A lone arginine stands among acidic, aromatic and aliphatic side chains at this largely helical site on a DUF86 domain-containing protein from Cetobacterium. The binder is a 66-residue miniprotein.

Target sequence: MKHRDDLVYVEHMIDSIESVYKFIGDKTFKEFKDDDLVVSGVIRKLEILGEASSKVSDNIKLRCPNIEWRILKDFRNYLIHQYFGVDVATVWEAIQTDMPILKEKLLELREVLIQEKENKL

Starting binder: SREEREAVLAELRAEYERLRERVRGNPEAEPILGKAGFLLYMRPPEMVTEARLERARELLEEAEAQ

A model of the two together, with the target as the first chain:
């Protein structure tokens, strides 16, 4: 058995995305861009998303090729290596359009993992 | 057209994969490529806009120039 359950990491990914939406609330792009505290919190949650994705087992990753595991890791590298700040427009687009798609896939995976864990008992 | 956008997407994804191996370990190129990869892969092909493809193309060119 791995050091940690894959379900835990999938739940961390989902929680990170949900936190991003809570931080943004009803903000427009201009309000988001001009709120350094919210922008920083969102970026940190996206970094956690990429970290959690890297810890999911290869077994799960092979079963779920519709989730772009490698791309999430590479995007985290973008986020943590910016010397002059992150492209806030790219972050906003990711939140508005790409994260809902990813969250839907993660929710489906979470249900599969919950069912498998229950069936082993 | 949708078919033309999806063909361009496939070409840019192939270029992304080629560059990813070539720029491995390059601290100037890898972050740029990570942003490009996100634009190219995190959405179903049918939902990728021309604007998104042009942004990704520019990032791939920028990463290659590093």
């Amino acid at each position: 058995m791995k050091h940690r359950d894959d379900l835990v990491y999938v739940e961390h990914m989902i929680d990170s995305i949900e936190s991003v939406y809570k931080f943004i609330g009803d903000k427009t792009f201009k309000e988001f861009k001009d709120d350094d505290l919210v922008v920083s919190g969102v970026i940190r949650k996206l970094e956690i998303l990429g970290e959690a994705s890297s810890k999911v087992s290869d077994n799960i990753k092979l079963r779920c090729p519709n989730i772009e595991w490698r791309i999430l890791k590479d995007f985290r590298n973008y986020l943590i290596h910016q010397y002059f700040g992150v492209d806030v427009a790219t972050v906003w687009e990711a939140i508005q359009t790409d994260m809902p798609i990813l969250k839907e896939k993660l929710l489906e995976l979470r249900e599969v993992l919950i069912q498998e864990k229950e069936n082993k008992l | 057209s949708r078919e033309e956008r999806e063909a361009v997407l496939a070409e840019l994804r192939a270029e992304y994969e080629r560059l990813r191996e070539r720029v491995r370990g390059n601290p100037e190129a890898e972050p740029i490529l990570g942003k490009a990869g996100f634009l190219l892969y995190m959405r179903p092909p049918e939902m990728v806009t021309e604007a998104r493809l042009e942004r990704a193309r520019e990032l791939l060119e920028e990463a290659e120039a590093q």

All structures and changes in binding here are predictions, not measurements. Each design makes substitutions in the template, the best binder so far, and is compared with it.

## R20K/F38L/M42I

Binder R20 pairs with target D74, F38 packs against target I71, F75, A94, D98 and M99, and M42 against target E68, I71, L72, D98 and L102. Is R20K/F38L/M42I better, worse or a tie?

Result: Worse, by prediction. No reliable bound arrangement emerges. Reshaping two hydrophobic side chains may spoil the fit, but the three substitutions cannot be judged separately.

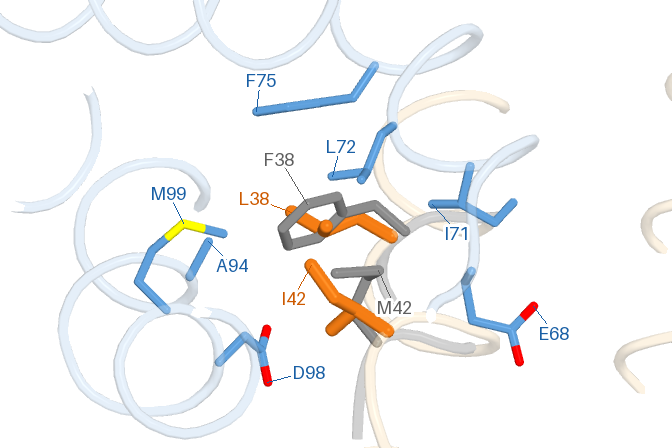
M42I and F38L near target I71, L72 and F75, with old side chains gray, new ones orange and target residues blue. The close-ups each come from a single predicted structure, whose polar contacts are dashed; the text counts only contacts that most of the models share.

## V8R

V8, in the binder's first helix, has no lasting contact with the target. What does V8R do to affinity?

Result: Predicted affinity increases, and V8R joins the template. The arginine makes no lasting contact either, so the contacts do not explain the gain.

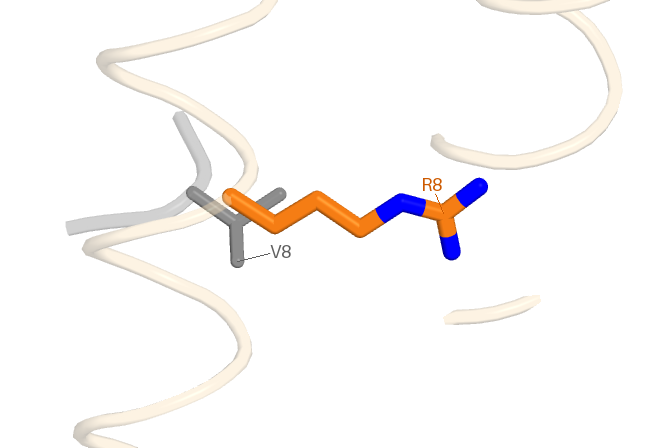
V8R, with no target residue near enough to draw.

## G34A

G34, in the binder's second helix, only grazes target D74, F75 and Y78. How would binding shift with G34A?

Result: It is predicted to strengthen, and G34A is kept. A34 packs against target D74, although binder P31 loses its packing with target H81, and binder K35 with target D87. The methyl group probably fills a small gap, and alanine also suits a helix better than glycine.

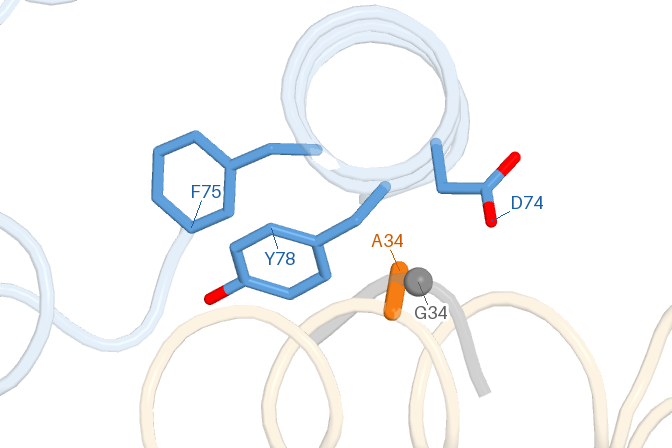
G34A beside target D74, F75 and Y78.

## E17D/R43G/R52Y

Binder E17 forms a salt bridge with target R70. Binder R43 and R52 both pair with target E93 and D98, and R43 hydrogen-bonds to target T97. Which way does binding move with E17D/R43G/R52Y?

Result: Sharply downward in the prediction, with no dependable docking. Removing two positive charges opposite an acidic patch while shortening E17 plausibly disrupts several ion pairs at once.

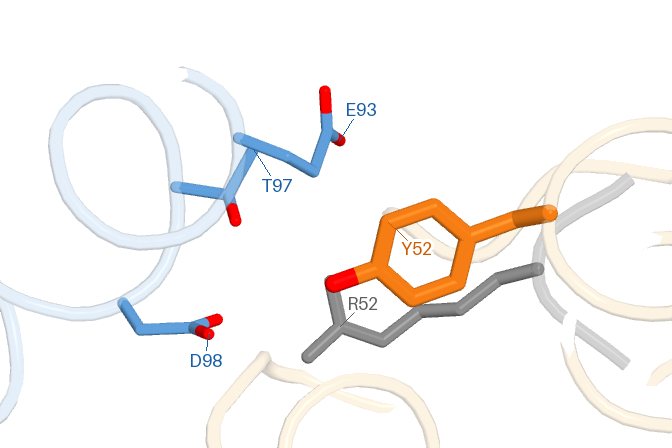
R52Y near target E93, T97 and D98.

## R20S

Besides pairing with target D74, binder R20 in the first helix rests against target R70, despite their like charges. Is R20S worth ordering over the template?

Result: No; predicted binding drops. Serine keeps no steady hold on the target. The salt bridge and packing apparently outweigh any repulsion between the arginines.

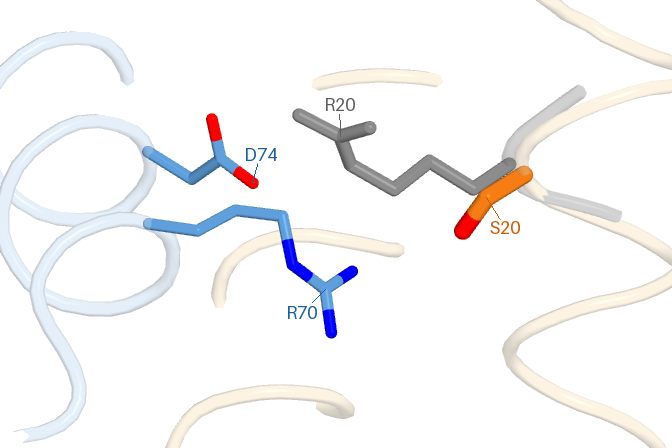
R20S with target R70 and D74.

## F38H

Binder F38 projects from the second helix into the mostly hydrophobic patch around target I71, F75, A94 and M99. Is F38H an improvement?

Result: No, it is a predicted regression. Histidine keeps target F75 and A94 and hydrogen-bonds to D98, but loses I71 and M99. Binder M42 and R43 also shed contacts. A smaller, polar ring seems a poor match for this greasy surface.

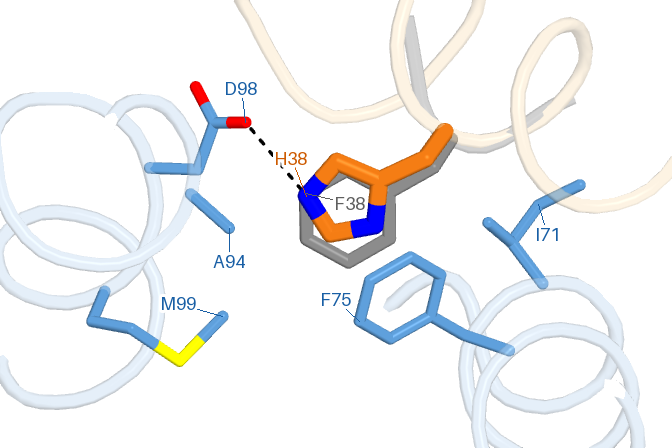
F38H among target I71, F75, A94, D98 and M99.

## K35H

Binder K35, in the second helix, lies against target Y78 and pairs with target D87. Does K35H come out better, worse or tied?

Result: A predicted tie, so the template stands. Histidine trades those contacts for packing and a hydrogen bond with target T90, apparently an even exchange.

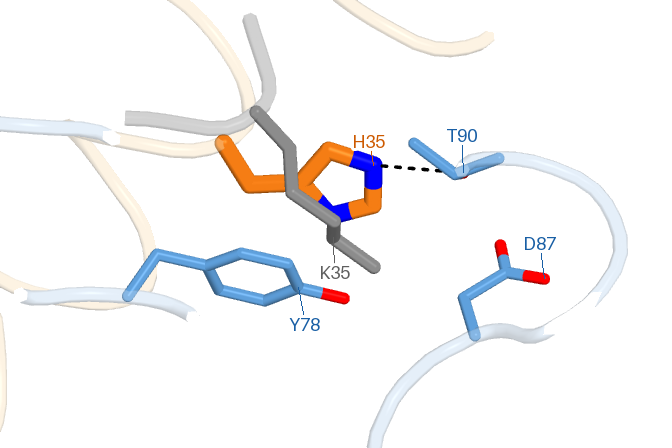
K35H near target Y78, D87 and T90.

## K35L

The template still has K35, touching target Y78 and bridging to target D87. How does K35L affect affinity?

Result: Computed affinity increases, and K35L is carried forward. Leucine packs against both target Y78 and T90. A compact nonpolar side chain between them seems worth more than the salt bridge.

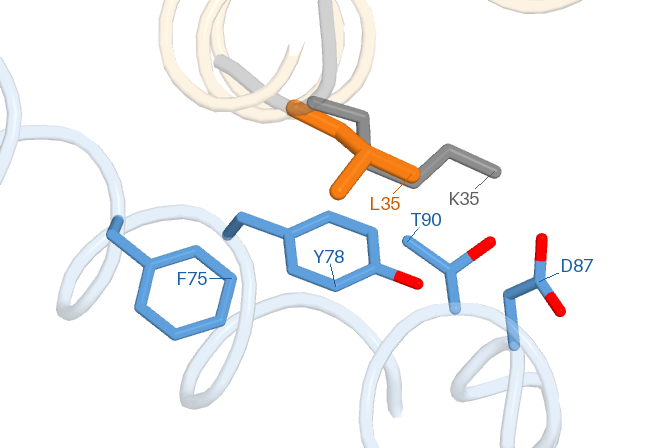
K35L with target F75, Y78, D87 and T90.

## R20D

Binder R20 lies alongside target R70 and offers its positive charge to target D74. How would binding respond to R20D?

Result: It is expected to weaken greatly, and the complex cannot be modelled with confidence. Aspartate could in principle attract target R70, but it is short and probably repels D74. That would explain a heavier penalty than neutral serine incurs.

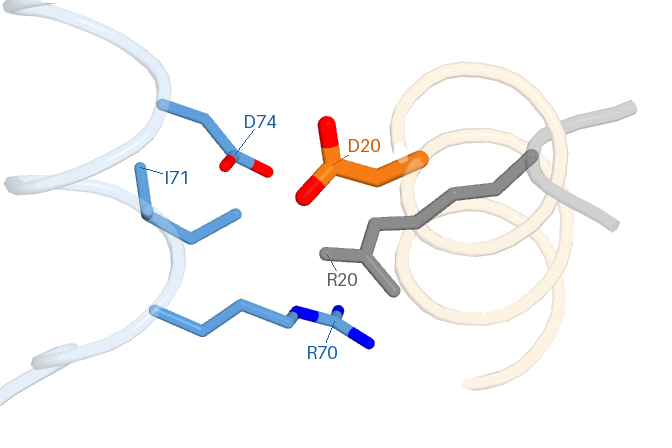
R20D laid onto the template's pose, with target R70, I71 and D74.

## Y16M/R52F/R55I

In this template, binder Y16 packs against target I71, while R52 and R55 in the third helix pair with target D98 and D87, respectively. Where does Y16M/R52F/R55I take binding?

Result: Steeply downward, as modelled. M16 merely brushes target R70, F52 rests on target E93, and I55 has no stable partner. Losing two salt bridges and the tyrosine's packing could all contribute, in unknown shares.

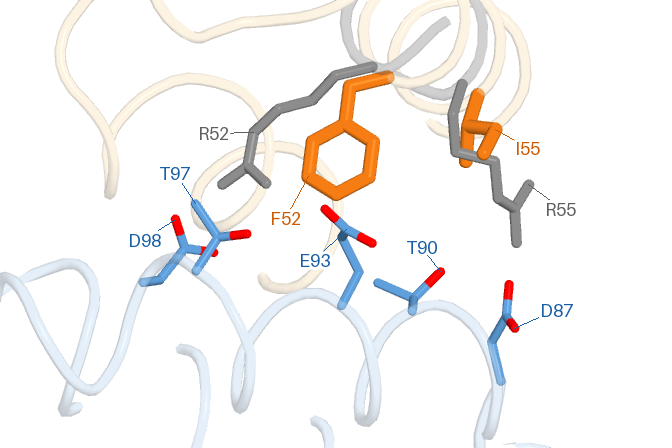
R52F and R55I near target D87, E93 and D98.

## L35Y

Binder L35 sits against target Y78 and T90. For someone ordering a binder, is L35Y better or worse than the template?

Result: Much worse; predicted binding falls steeply. Tyrosine keeps both contacts and adds a hydrogen bond to target T90, so the contacts alone do not account for the loss. It may be too bulky for a space that accepts lysine, histidine and leucine.

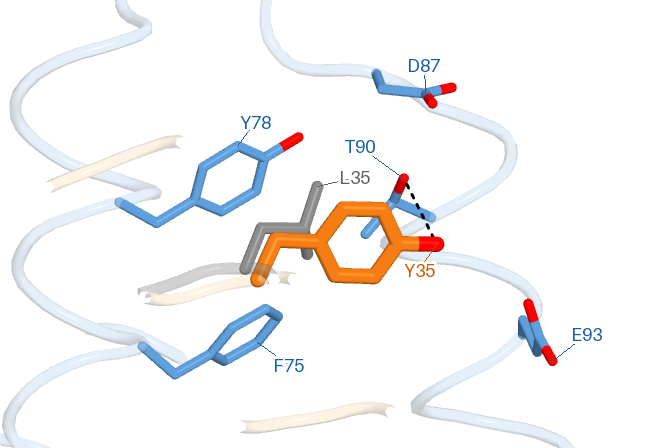
L35Y near target F75, Y78 and T90.

## P31E/L39I/Y41I

Along the binder's second helix, P31 now packs against target Y78 and H81, L39 skims target T90, and Y41 lies on target E68 and I71. Does P31E/L39I/Y41I improve binding?

Result: Yes, the prediction improves, and all three enter the template. E31 keeps only target H81, while I39 and I41 keep their predecessors' partners. Binder R43 now packs against target T97 and D98 but loses its polar links to E93 and T97, and binder M42 leaves target L102. The helix may seat better, though this design singles out no one substitution.

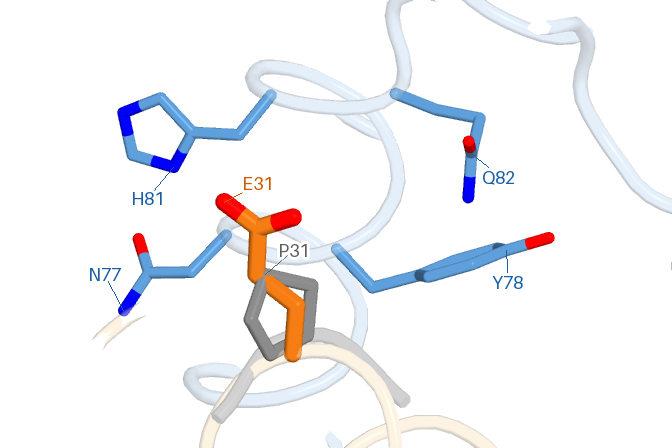
P31E near target N77, Y78, H81 and Q82.

## E17D

Binder E17 reaches from the first helix to form a salt bridge with target R70. Is E17D alone better, worse or level?

Result: Far worse, by prediction. Aspartate has the same charge but makes no persistent contact. Being one methylene shorter, it probably cannot reach the arginine. This substitution may also have contributed to the drop with E17D/R43G/R52Y.

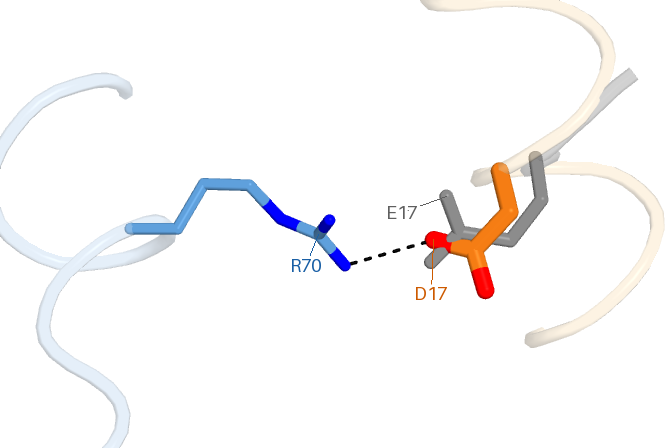
E17D opposite target R70.

## I39L

Binder I39 makes only glancing contact with target T90. What is the effect on affinity of I39L, which restores the starting residue?

Result: Modelled affinity decreases. Leucine touches target T90 just as lightly, but binder M42 loses its packing with target D98, and binder R43 swaps packing on target T97 and D98 for a hydrogen bond to T97. Isoleucine therefore seems to contribute to the earlier gain, perhaps by positioning the nearby binder loop.

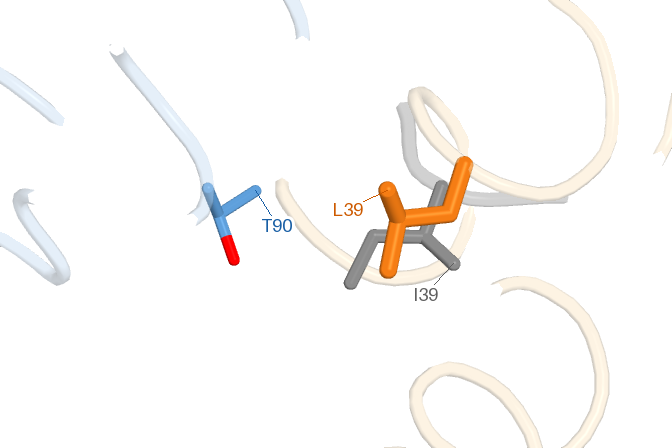
I39L beside target T90.

## R52T

Binder R52 forms salt bridges with target E93 and D98. How would binding change with R52T?

Result: It would likely weaken, according to the prediction. Threonine hardly reaches target E93. Binder R43 picks up E93 and binder P44 meets target I101, but these apparently cannot replace a long, positive side chain serving two acids.

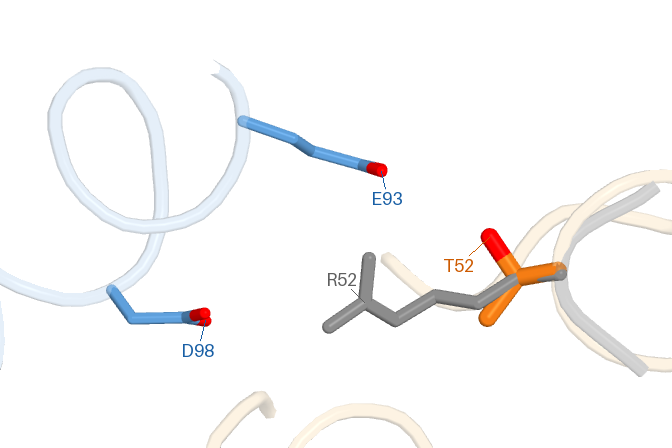
R52T with target E93 and D98.

## Y16S

Binder Y16, in the first helix, hydrogen-bonds to target R70 in this template. In which direction does Y16S move binding?

Result: Far downward in the prediction, leaving no trustworthy bound structure. Serine keeps a hydroxyl but lacks the ring's reach and bulk, which probably hold this helix against the target around R70 and I71.

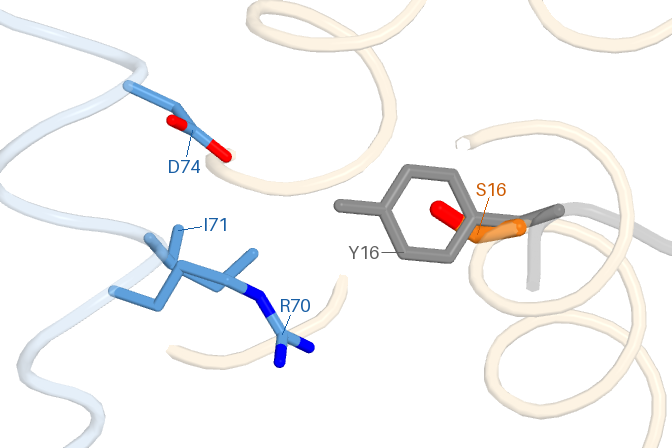
Y16S near target R70, I71 and D74.

## What the target wants

The best design overall carries V8R/P31E/G34A/K35L/L39I/Y41I. It is predicted to bind far better than the starting binder, with a confidently modelled interface.

Final binder: SREEREARLAELRAEYERLRERVRGNPEAEEILALAGFILIMRPPEMVTEARLERARELLEEAEAQ

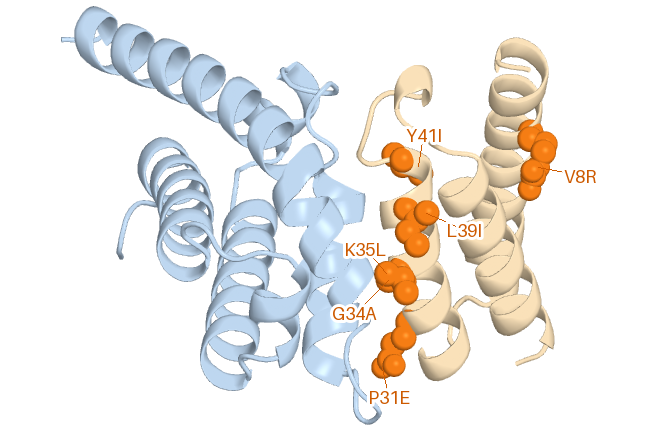
The final complex, with the target pale blue, the binder pale orange and side chains changed from the start as orange spheres.

The predictions favor a hydrophobic center flanked by long, charged side chains. At the center, binder F38 covers target I71, F75 and A94, with binder M42 and I41 also on I71. Around it they favor alanine at binder position 34, against target D74, and leucine at 35, between target Y78 and T90. Isoleucine at 39 and arginine at 8 are preferred too, despite little or no direct contact.

On one flank, target R70 and D74 call for binder Y16, E17 and R20. On the other, target E93 and D98 favor binder R52, with binder R43 and R55 pairing with target D98 and D87, though those two were never changed alone.

The predictions argue against shortening binder residues 16, 17, 20 or 52, placing an acid at 20, putting a polar ring at 38, or introducing a bulky tyrosine at 35.